Q: The target is a WYL domain-containing protein from Microvirga. The site is an exposed strand near its N-terminus, with neighbouring strands and loops.

Target sequence: MTDGEAFFHGSQIYDPVAVLRRDDEILYVARVGMKASRQFMILTPSGEPAWPHEPLGSLSDVAWALRAHTWHLVTPEPMGGSAQQAKTLARLLTERT

Starting minibinder, 81 residues: PGNYRVRIFPDFEDDAGRPRVQAFTFEFDPERDPPEEAARRAFEASPLDGVSPAERRRVLERLIRDVRELRRLLLEAERAQ

In silico complex, binder last:
Amino acid sequence: MTDGEAFFHGSQIYDPVAVLRRDDEILYVARVGMKASRQFMILTPSGEPAWPHEPLGSLSDVAWALRAHTWHLVTPEPMGGSAQQAKTLARLLTERT
Amino acid sequence: PGNYRVRIFPDFEDDAGRPRVQAFTFEFDPERDPPEEAARRAFEASPLDGVSPAERRRVLERLIRDVRELRRLLLEAERAQ
């Protein structure tokens, strides 16, 4: 039985929240640090920041970044027991603002 | 049994900046698993095609260091709730 998931890259731990899959491309949305963090990063399969290279302060900012790079039609899949956050991200991606 | 499903992305790149080794994936209990043994098990389970013996040793040493740091960070996160 596992308590969750953890990514580790460049001395930074991440709590993955969601994965987005499009054709042969994969992106991860992860909290920087663990569950107390309010910072997020969009990560490539190599664990590097996709864009931007700085942490994002909310799921709204994550949605904006994904939309700016045309990932808004992809339904995020939950990771690490983060179904509510993945659902929130999915809602934000489908909203027009 | 491990408490976390862990993915460690090694900082091991070729001259073009592309990763030579993608990731180590394993289950890890930061309170019960010795980090050196967890690193060795994950290392032995992962093929490192085209990597010299000296490079293999450096990858393993880096992985041990990363699992030790990962253990520390996970334990800190549990205390912070």
């Amino acid at each position: 039985m596992t308590d969750g998931e953890a990514f580790f890259h460049g001395s930074q731990i991440y709590d993955p929240v969601a994965v987005l899959r499009r054709d042969d491309e994969i992106l991860y949305v992860a909290r920087v640090g663990m569950k107390a963090s309010r910072q997020f990063m969009i990560l490539t399969p190599s664990g590097e920041p996709a864009w931007p290279h700085e942490p994002l302060g909310s799921l709204s900012d994550v949605a904006w970044a994904l939309r700016a790079h045309t990932w808004h039609l992809v339904t995020p899949e939950p990771m690490g027991g983060s179904a509510q956050q993945a659902k929130t991200l999915a809602r934000l991606l489908t909203e027009r603002t | 049994p491990g408490n976390y499903r862990v993915r460690i992305f090694p900082d091991f790149e070729d001259d073009a900046g592309r990763p030579r080794v993608q990731a180590f994936t394993f289950e890890f209990d930061p309170e019960r698993d010795p980090p050196e043994e967890a690193a060795r098990r994950a290392f032995e389970a992962s093929p490192l095609d085209g990597v010299s013996p000296a490079e293999r040793r450096r990858v393993l040493e880096r992985l041990i260091r990363d699992v030790r740091e990962l253990r520390r960070l996970l334990l800190e996160a549990e205390r912070a709730q």

How do they meet?

A: The binder's first strand pairs with that target strand through backbone hydrogen bonds, while its second helix covers target F8, I13 and M34. All structures and binding effects here come from computation rather than measurement.

Q: The first mutant changes the binder: P to S at position 1, N to T at 3 and R to S at 65. Only N3, in the opening loop, holds a contact, with target D3. What happens?

A: It ranks higher and becomes the running best. Binder T3 hydrogen-bonds backbone to backbone with target D3 and touches target T2. That may extend the strand pairing, though no substitution is tested alone.

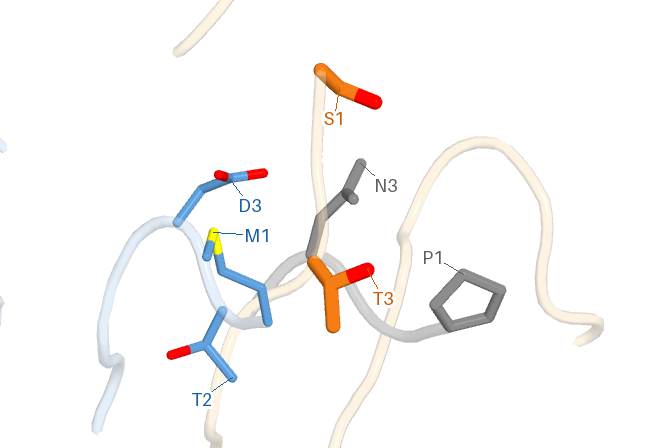
N to T at position 3 and P to S at 1 beside target M1, T2 and D3, with old side chains gray, new ones orange and target residues blue. Throughout, dashed lines are the polar contacts of just the one model drawn; the description keeps to bonds found in a majority of the models.

Q: Next come R to H at position 5, F to L at 9 and Q to N at 81. In the first strand, R5 forms a salt bridge with target E5, and F9 lies against target F7, H9 and loop P45–G47. Binder Q81 grazes target K35.

A: This scores below the running best. Backbone pairing survives, but the salt bridge and the contact with target P45 disappear, and either loss could matter.

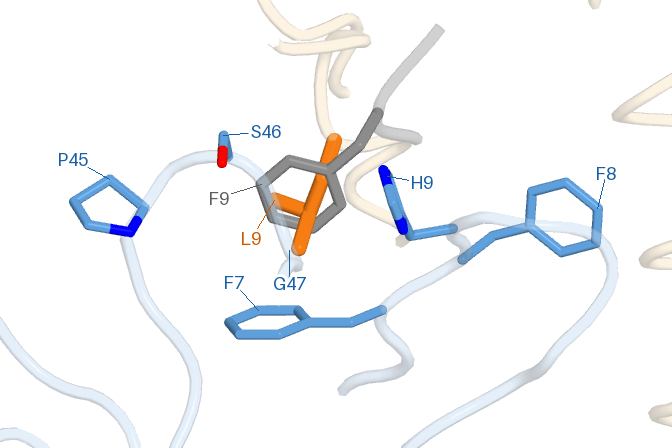
F to L at position 9, near target F7, H9 and P45–G47.

Q: What if F to L at position 9 comes with I to T at 8 and A to S at 77? Binder I8 touches target F8, and A77 target M34.

A: It ranks far lower, with no reliable placement. Binder L9 allowed docking before, so I suspect the new polar groups beside hydrophobic target residues.

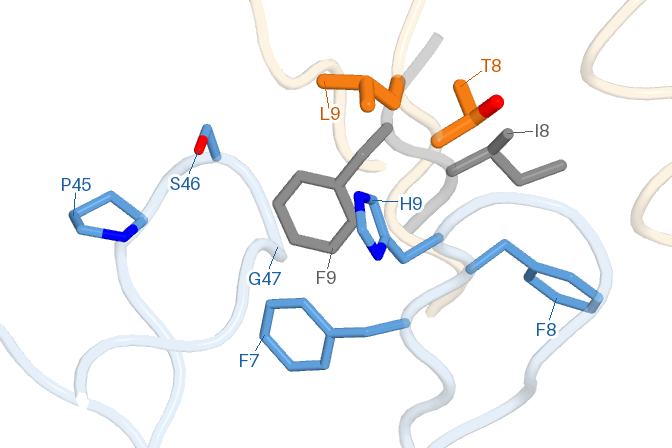
F to L at position 9 and I to T at 8, near target F7–H9.

Q: And R to E at position 7, Q to S at 22 and L to M at 70? Binder R7 touches target F7 and hydrogen-bonds to target Y28, helical L70 touches target F8 and I13, and binder Q22 has no lasting contact.

A: That ranks worse. The bond to target Y28 goes, and neither binder M70 nor L74 reaches target I13, so both strand and helix may contribute.

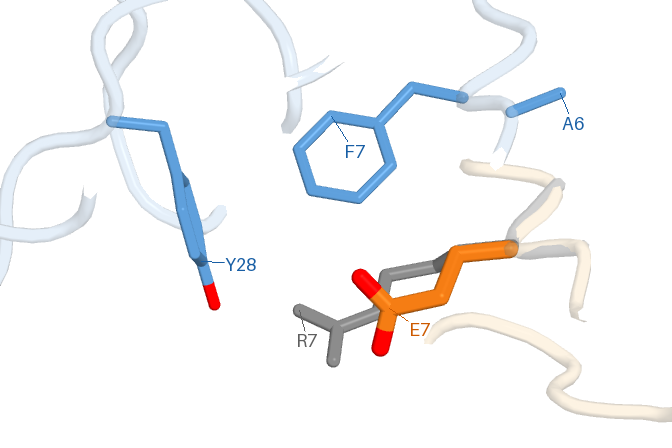
R to E at position 7, near target A6, F7 and Y28.

Q: How about G to L at position 2, D to A at 66 and L to A at 73? The originals respectively graze target D3, touch target F8 and touch target I13.

A: It ranks about level, so the running best stays. Binder L2 rests on target D3, and both alanines keep their helix contacts, suggesting long side chains are dispensable there.

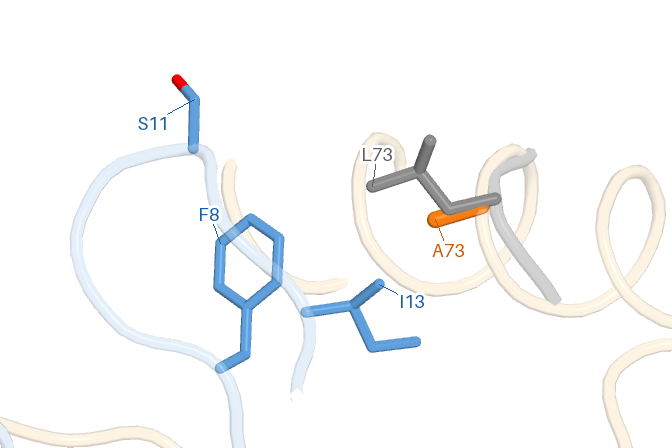
L to A at position 73, near target F8, S11 and I13.

Q: Take R to K at position 7, D to S at 11 and L to Q at 70. Binder D11 hydrogen-bonds to target H9, near the similarly charged target E48.

A: The mutant scores far below the running best and has no dependable pose. Polar glutamine probably suits target F8 and I13 poorly, and lysine may not reproduce arginine's hydrogen bonding.

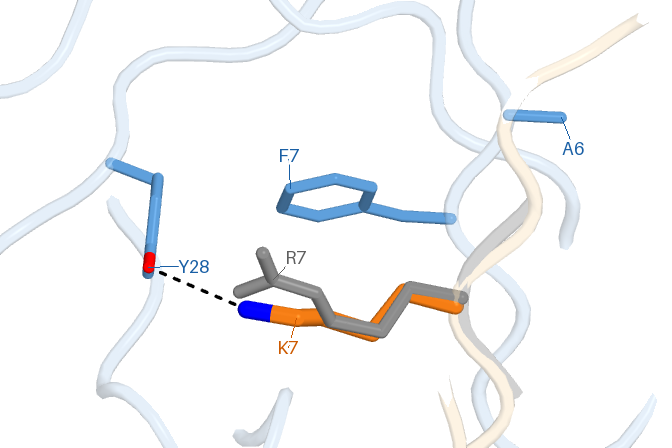
R to K at position 7, near target A6, F7 and Y28.

Q: What of I to V at position 8, E to L at 13 and E to L at 27? The originals sit by target F8, E48 and T2, respectively.

A: The ranking hardly moves, and nothing is kept. Valine still touches target F8. Removing the negative charge near target E48 brings no evident gain in this combination.

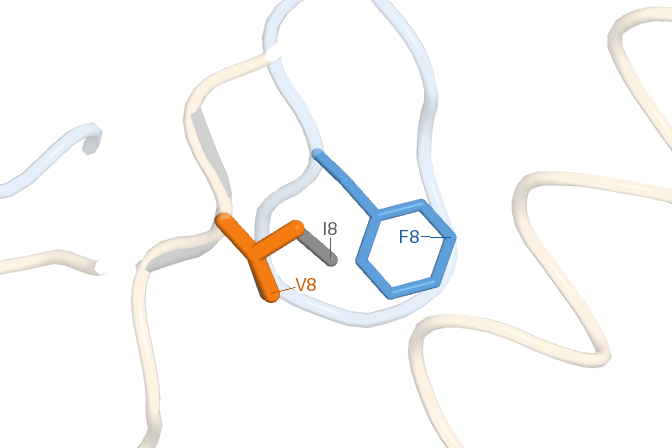
I to V at position 8, near target F8.

Q: Now R to E at position 7, L to V at 70 and L to E at 73, where both leucines touch target I13?

A: It ranks far worse, without a convincing pose. Binder E7 docked earlier, which points toward the helix, where a smaller residue and a charge may spoil hydrophobic packing.

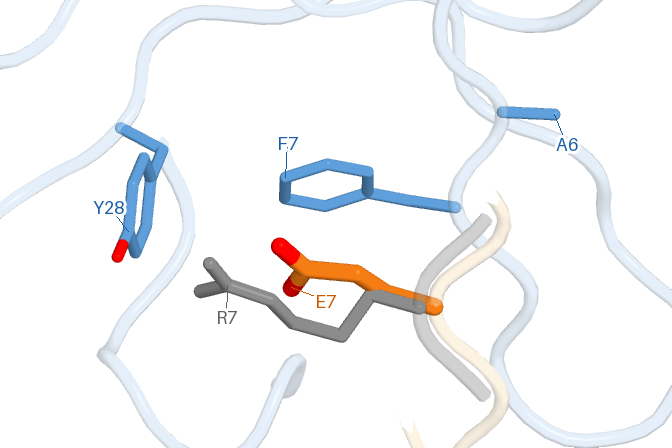
R to E at position 7, near target A6, F7 and Y28.

Q: Consider V to H at position 6, I to V at 8 and L to G at 74. Binder V6 skims target A6, and binder L74 touches target I13 and M34.

A: This ranks far lower, and its placement is uncertain. Binder V8 was tolerated, so likelier causes are the bulky histidine or the glycine, which removes packing and tends to destabilize helices.

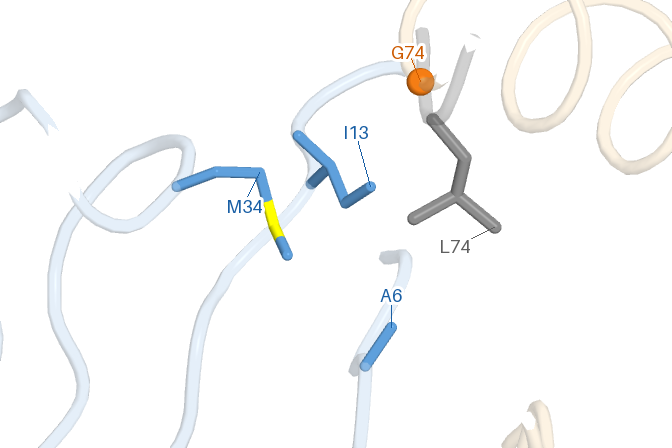
L to G at position 74, overlaid on the running best's pose, near target A6, I13 and M34.

Q: Then F to R at position 9, by the target loop, with L to I at 73 and L to K at 74, both on target I13?

A: It scores far below the running best, despite new salt bridges from R9 to target E48 and from K74 to target D15. These apparently cannot replace the packing those positions lose on target F7, P45–G47 and M34.

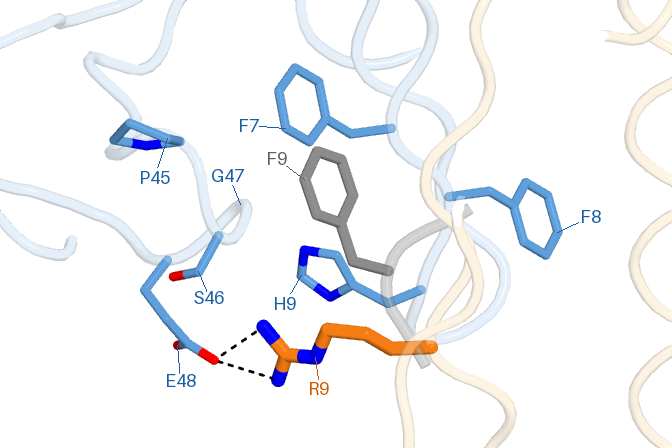
F to R at position 9, near target F7, H9 and P45–E48.

Q: What about Q to L at position 22, E to R at 27 and L to S at 70? Binder E27, in the second strand, touches target T2, while L70 covers target F8 and I13.

A: It ranks far worse, and no clear binding mode emerges. As with glutamine, a polar residue at binder position 70 is a plausible cause.

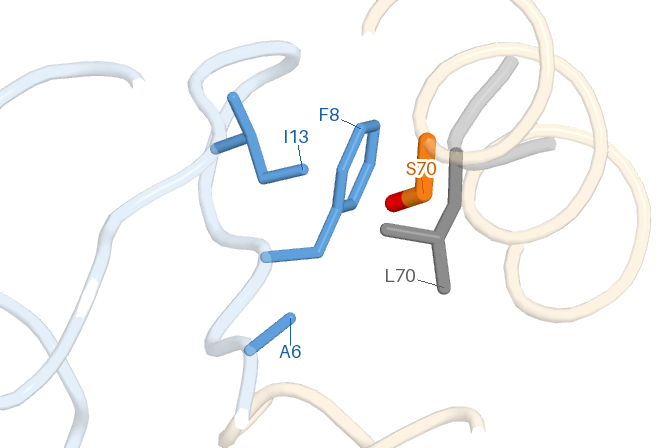
L to S at position 70, overlaid on the running best's pose, near target A6, F8 and I13.

Q: Next are R to E at position 5, I to L at 8 and E to I at 69. Binder R5 pairs with target E5, and the others touch target F8.

A: This ranks far lower, with no trustworthy pose. Repulsion from target E5 is a reasonable guess, though reshaped packing could contribute.

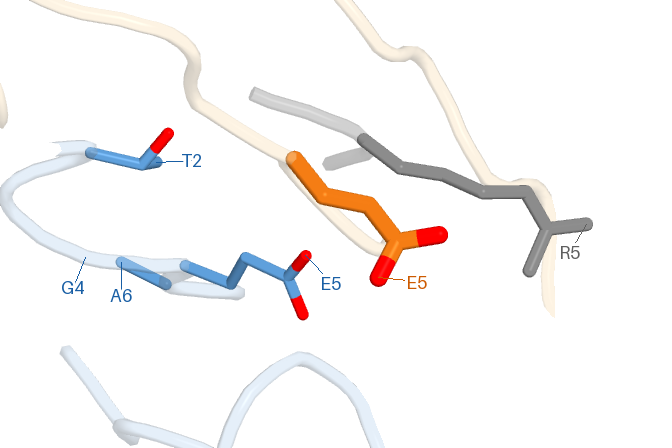
R to E at position 5, near target G4, E5 and A6.

Q: And Y to L at position 4, R to D at 5 and R to L at 7? The originals' partners include target G4, E5 and Y28, respectively.

A: It ranks far worse and cannot be placed reliably. An acid again replaces the partner of target E5, and leucine's side chain cannot hydrogen-bond to target Y28. Both may hurt.

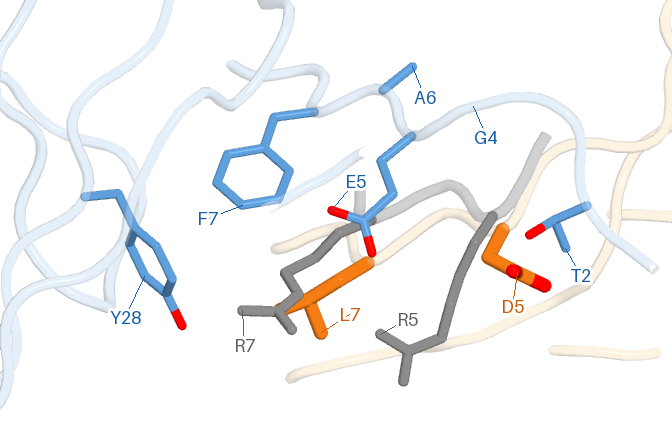
R to L at position 7 and R to D at 5, overlaid on the running best's pose, near target E5, F7 and Y28.

Q: Suppose R to E at position 7 and F to M at 9, both on target F7, join E to K at 69, on target F8?

A: That scores far below the running best. Binder E7 bonds to target H9 instead of Y28, methionine misses target F7, P45 and G47, and binder R5 loses its salt bridge. Losing the ring's broad surface probably contributes.

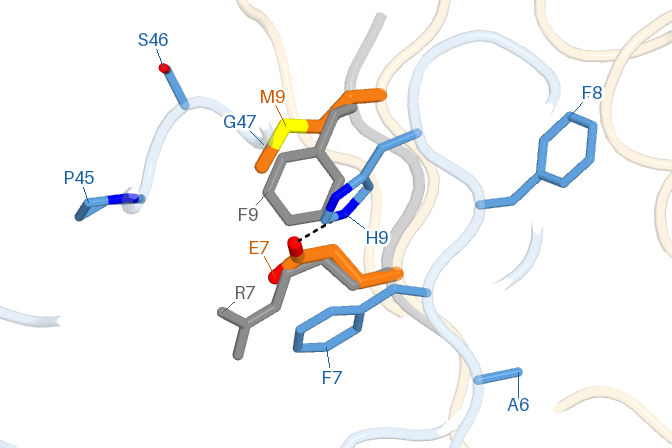
F to M at position 9 and R to E at 7, near target F7, H9 and P45–G47.

Q: How do V to I at position 6, I to Y at 8 and A to S at 77 fare? The originals lie by target A6, F8 and M34, respectively.

A: They rank far lower, leaving the pose unresolved. Larger strand residues might crowd the interface, but there are no contacts to confirm it.

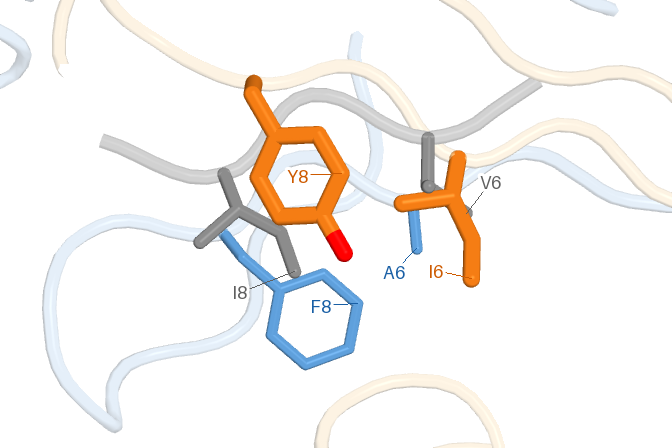
V to I at position 6 and I to Y at 8, near target A6 and F8.

Q: What about Y to W at position 4, I to V at 8 and P to V at 10? Binder Y4 touches target G4, I8 touches target F8, and P10 has no stable contact.

A: This ranks better and becomes the running best. Binder W4 spreads over target G4, E5, A6 and M34, and binder V21 reaches target S46, although binder R5 loses its salt bridge. The larger ring may help, as may removing proline from a strand.

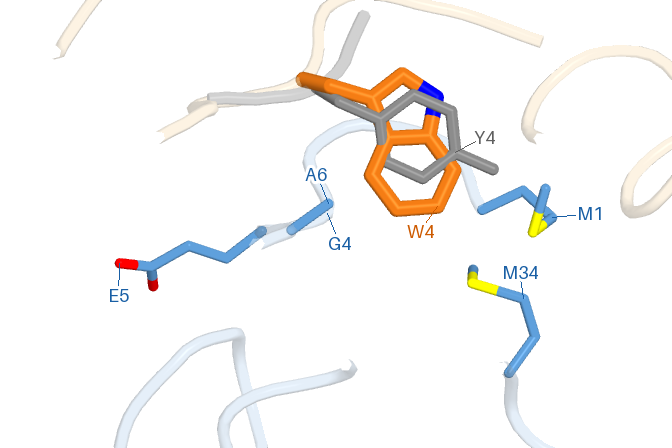
Y to W at position 4, near target G4, E5, A6 and M34.

Q: From there, T to Y at position 3, D to T at 11 and D to F at 66? The originals respectively bond to target D3, bond to target H9 and touch target F8.

A: The mutant ranks lower. Binder Y3 and F66 keep those contacts, but T11 only brushes target H9, so the lost hydrogen bond may be responsible.

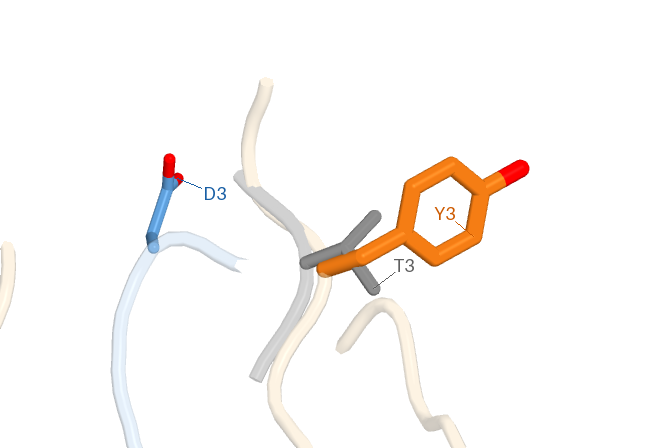
T to Y at position 3, near target D3.

Q: And V to A at position 6, E to Q at 69 and A to D at 77, by target A6, F8 and M34, respectively?

A: It scores about even and is not carried forward. Those contacts persist, and binder Q69 adds a hydrogen bond to target S11, perhaps too exposed to count for much.

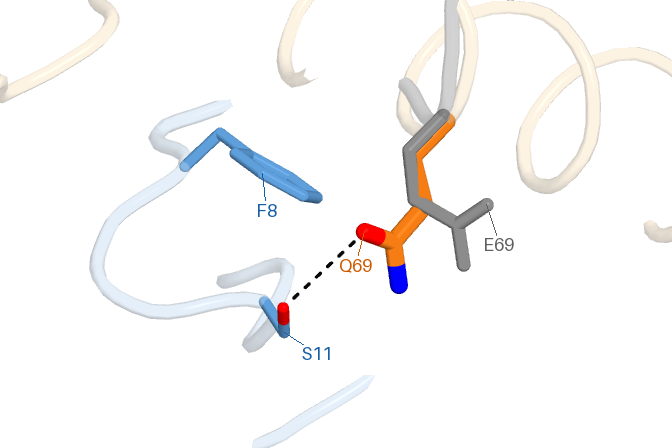
E to Q at position 69, near target F8 and S11.

Q: Take R to H at position 7, V to Y at 8 and E to Y at 69. Binder R7 bonds to target Y28, and the others touch target F8.

A: It ranks worse. Histidine hydrogen-bonds to target E5 rather than Y28, and both tyrosines touch target F8. Histidine's shorter reach or the tyrosines' bulk could explain it.

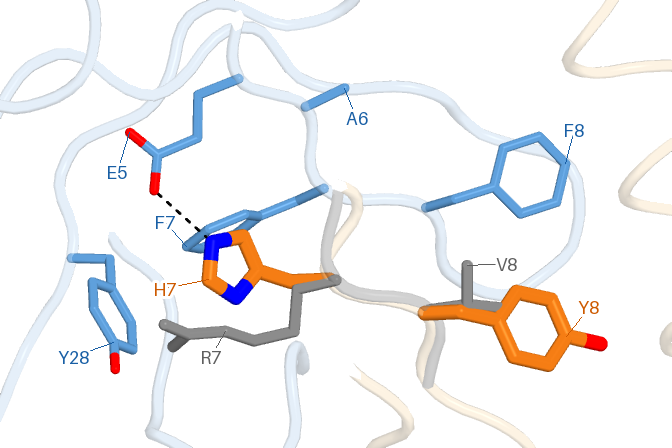
R to H at position 7 and V to Y at 8, near target E5, F7, F8 and Y28.

Q: Which design is best overall?

A: The one carrying P to S at position 1, N to T at 3, Y to W at 4, I to V at 8, P to V at 10 and R to S at 65. It ranks far higher than the start, with a confidently predicted interface.

Final sequence: SGTWRVRVFVDFEDDAGRPRVQAFTFEFDPERDPPEEAARRAFEASPLDGVSPAERRRVLERLISDVRELRRLLLEAERAQ

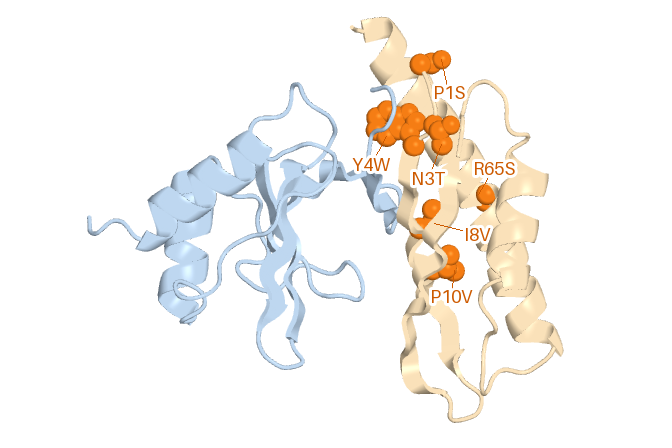
The final complex, with the target pale blue, the binder pale orange and side chains that differ from the start as orange spheres.

Q: What does this target want from a binder?

A: The predictions favor backbone pairing along target D3–F8. On the binder's strand, they favor tryptophan at 4, arginine at 5 beside target E5, arginine at 7 reaching target Y28, valine or isoleucine at 8, phenylalanine at 9 against the target loop, and aspartate at 11 for target H9. On the helix, they favor leucines at 70 and 74 over the patch around target F8 and I13, while binder positions 66 and 73 tolerate alanine.

They disfavor acids at binder positions 5 and 7, tyrosine at 8, losing the ring at 9, polar residues at 70, and glycine or lysine at 74. Because substitutions come in groups, each preference remains an inference.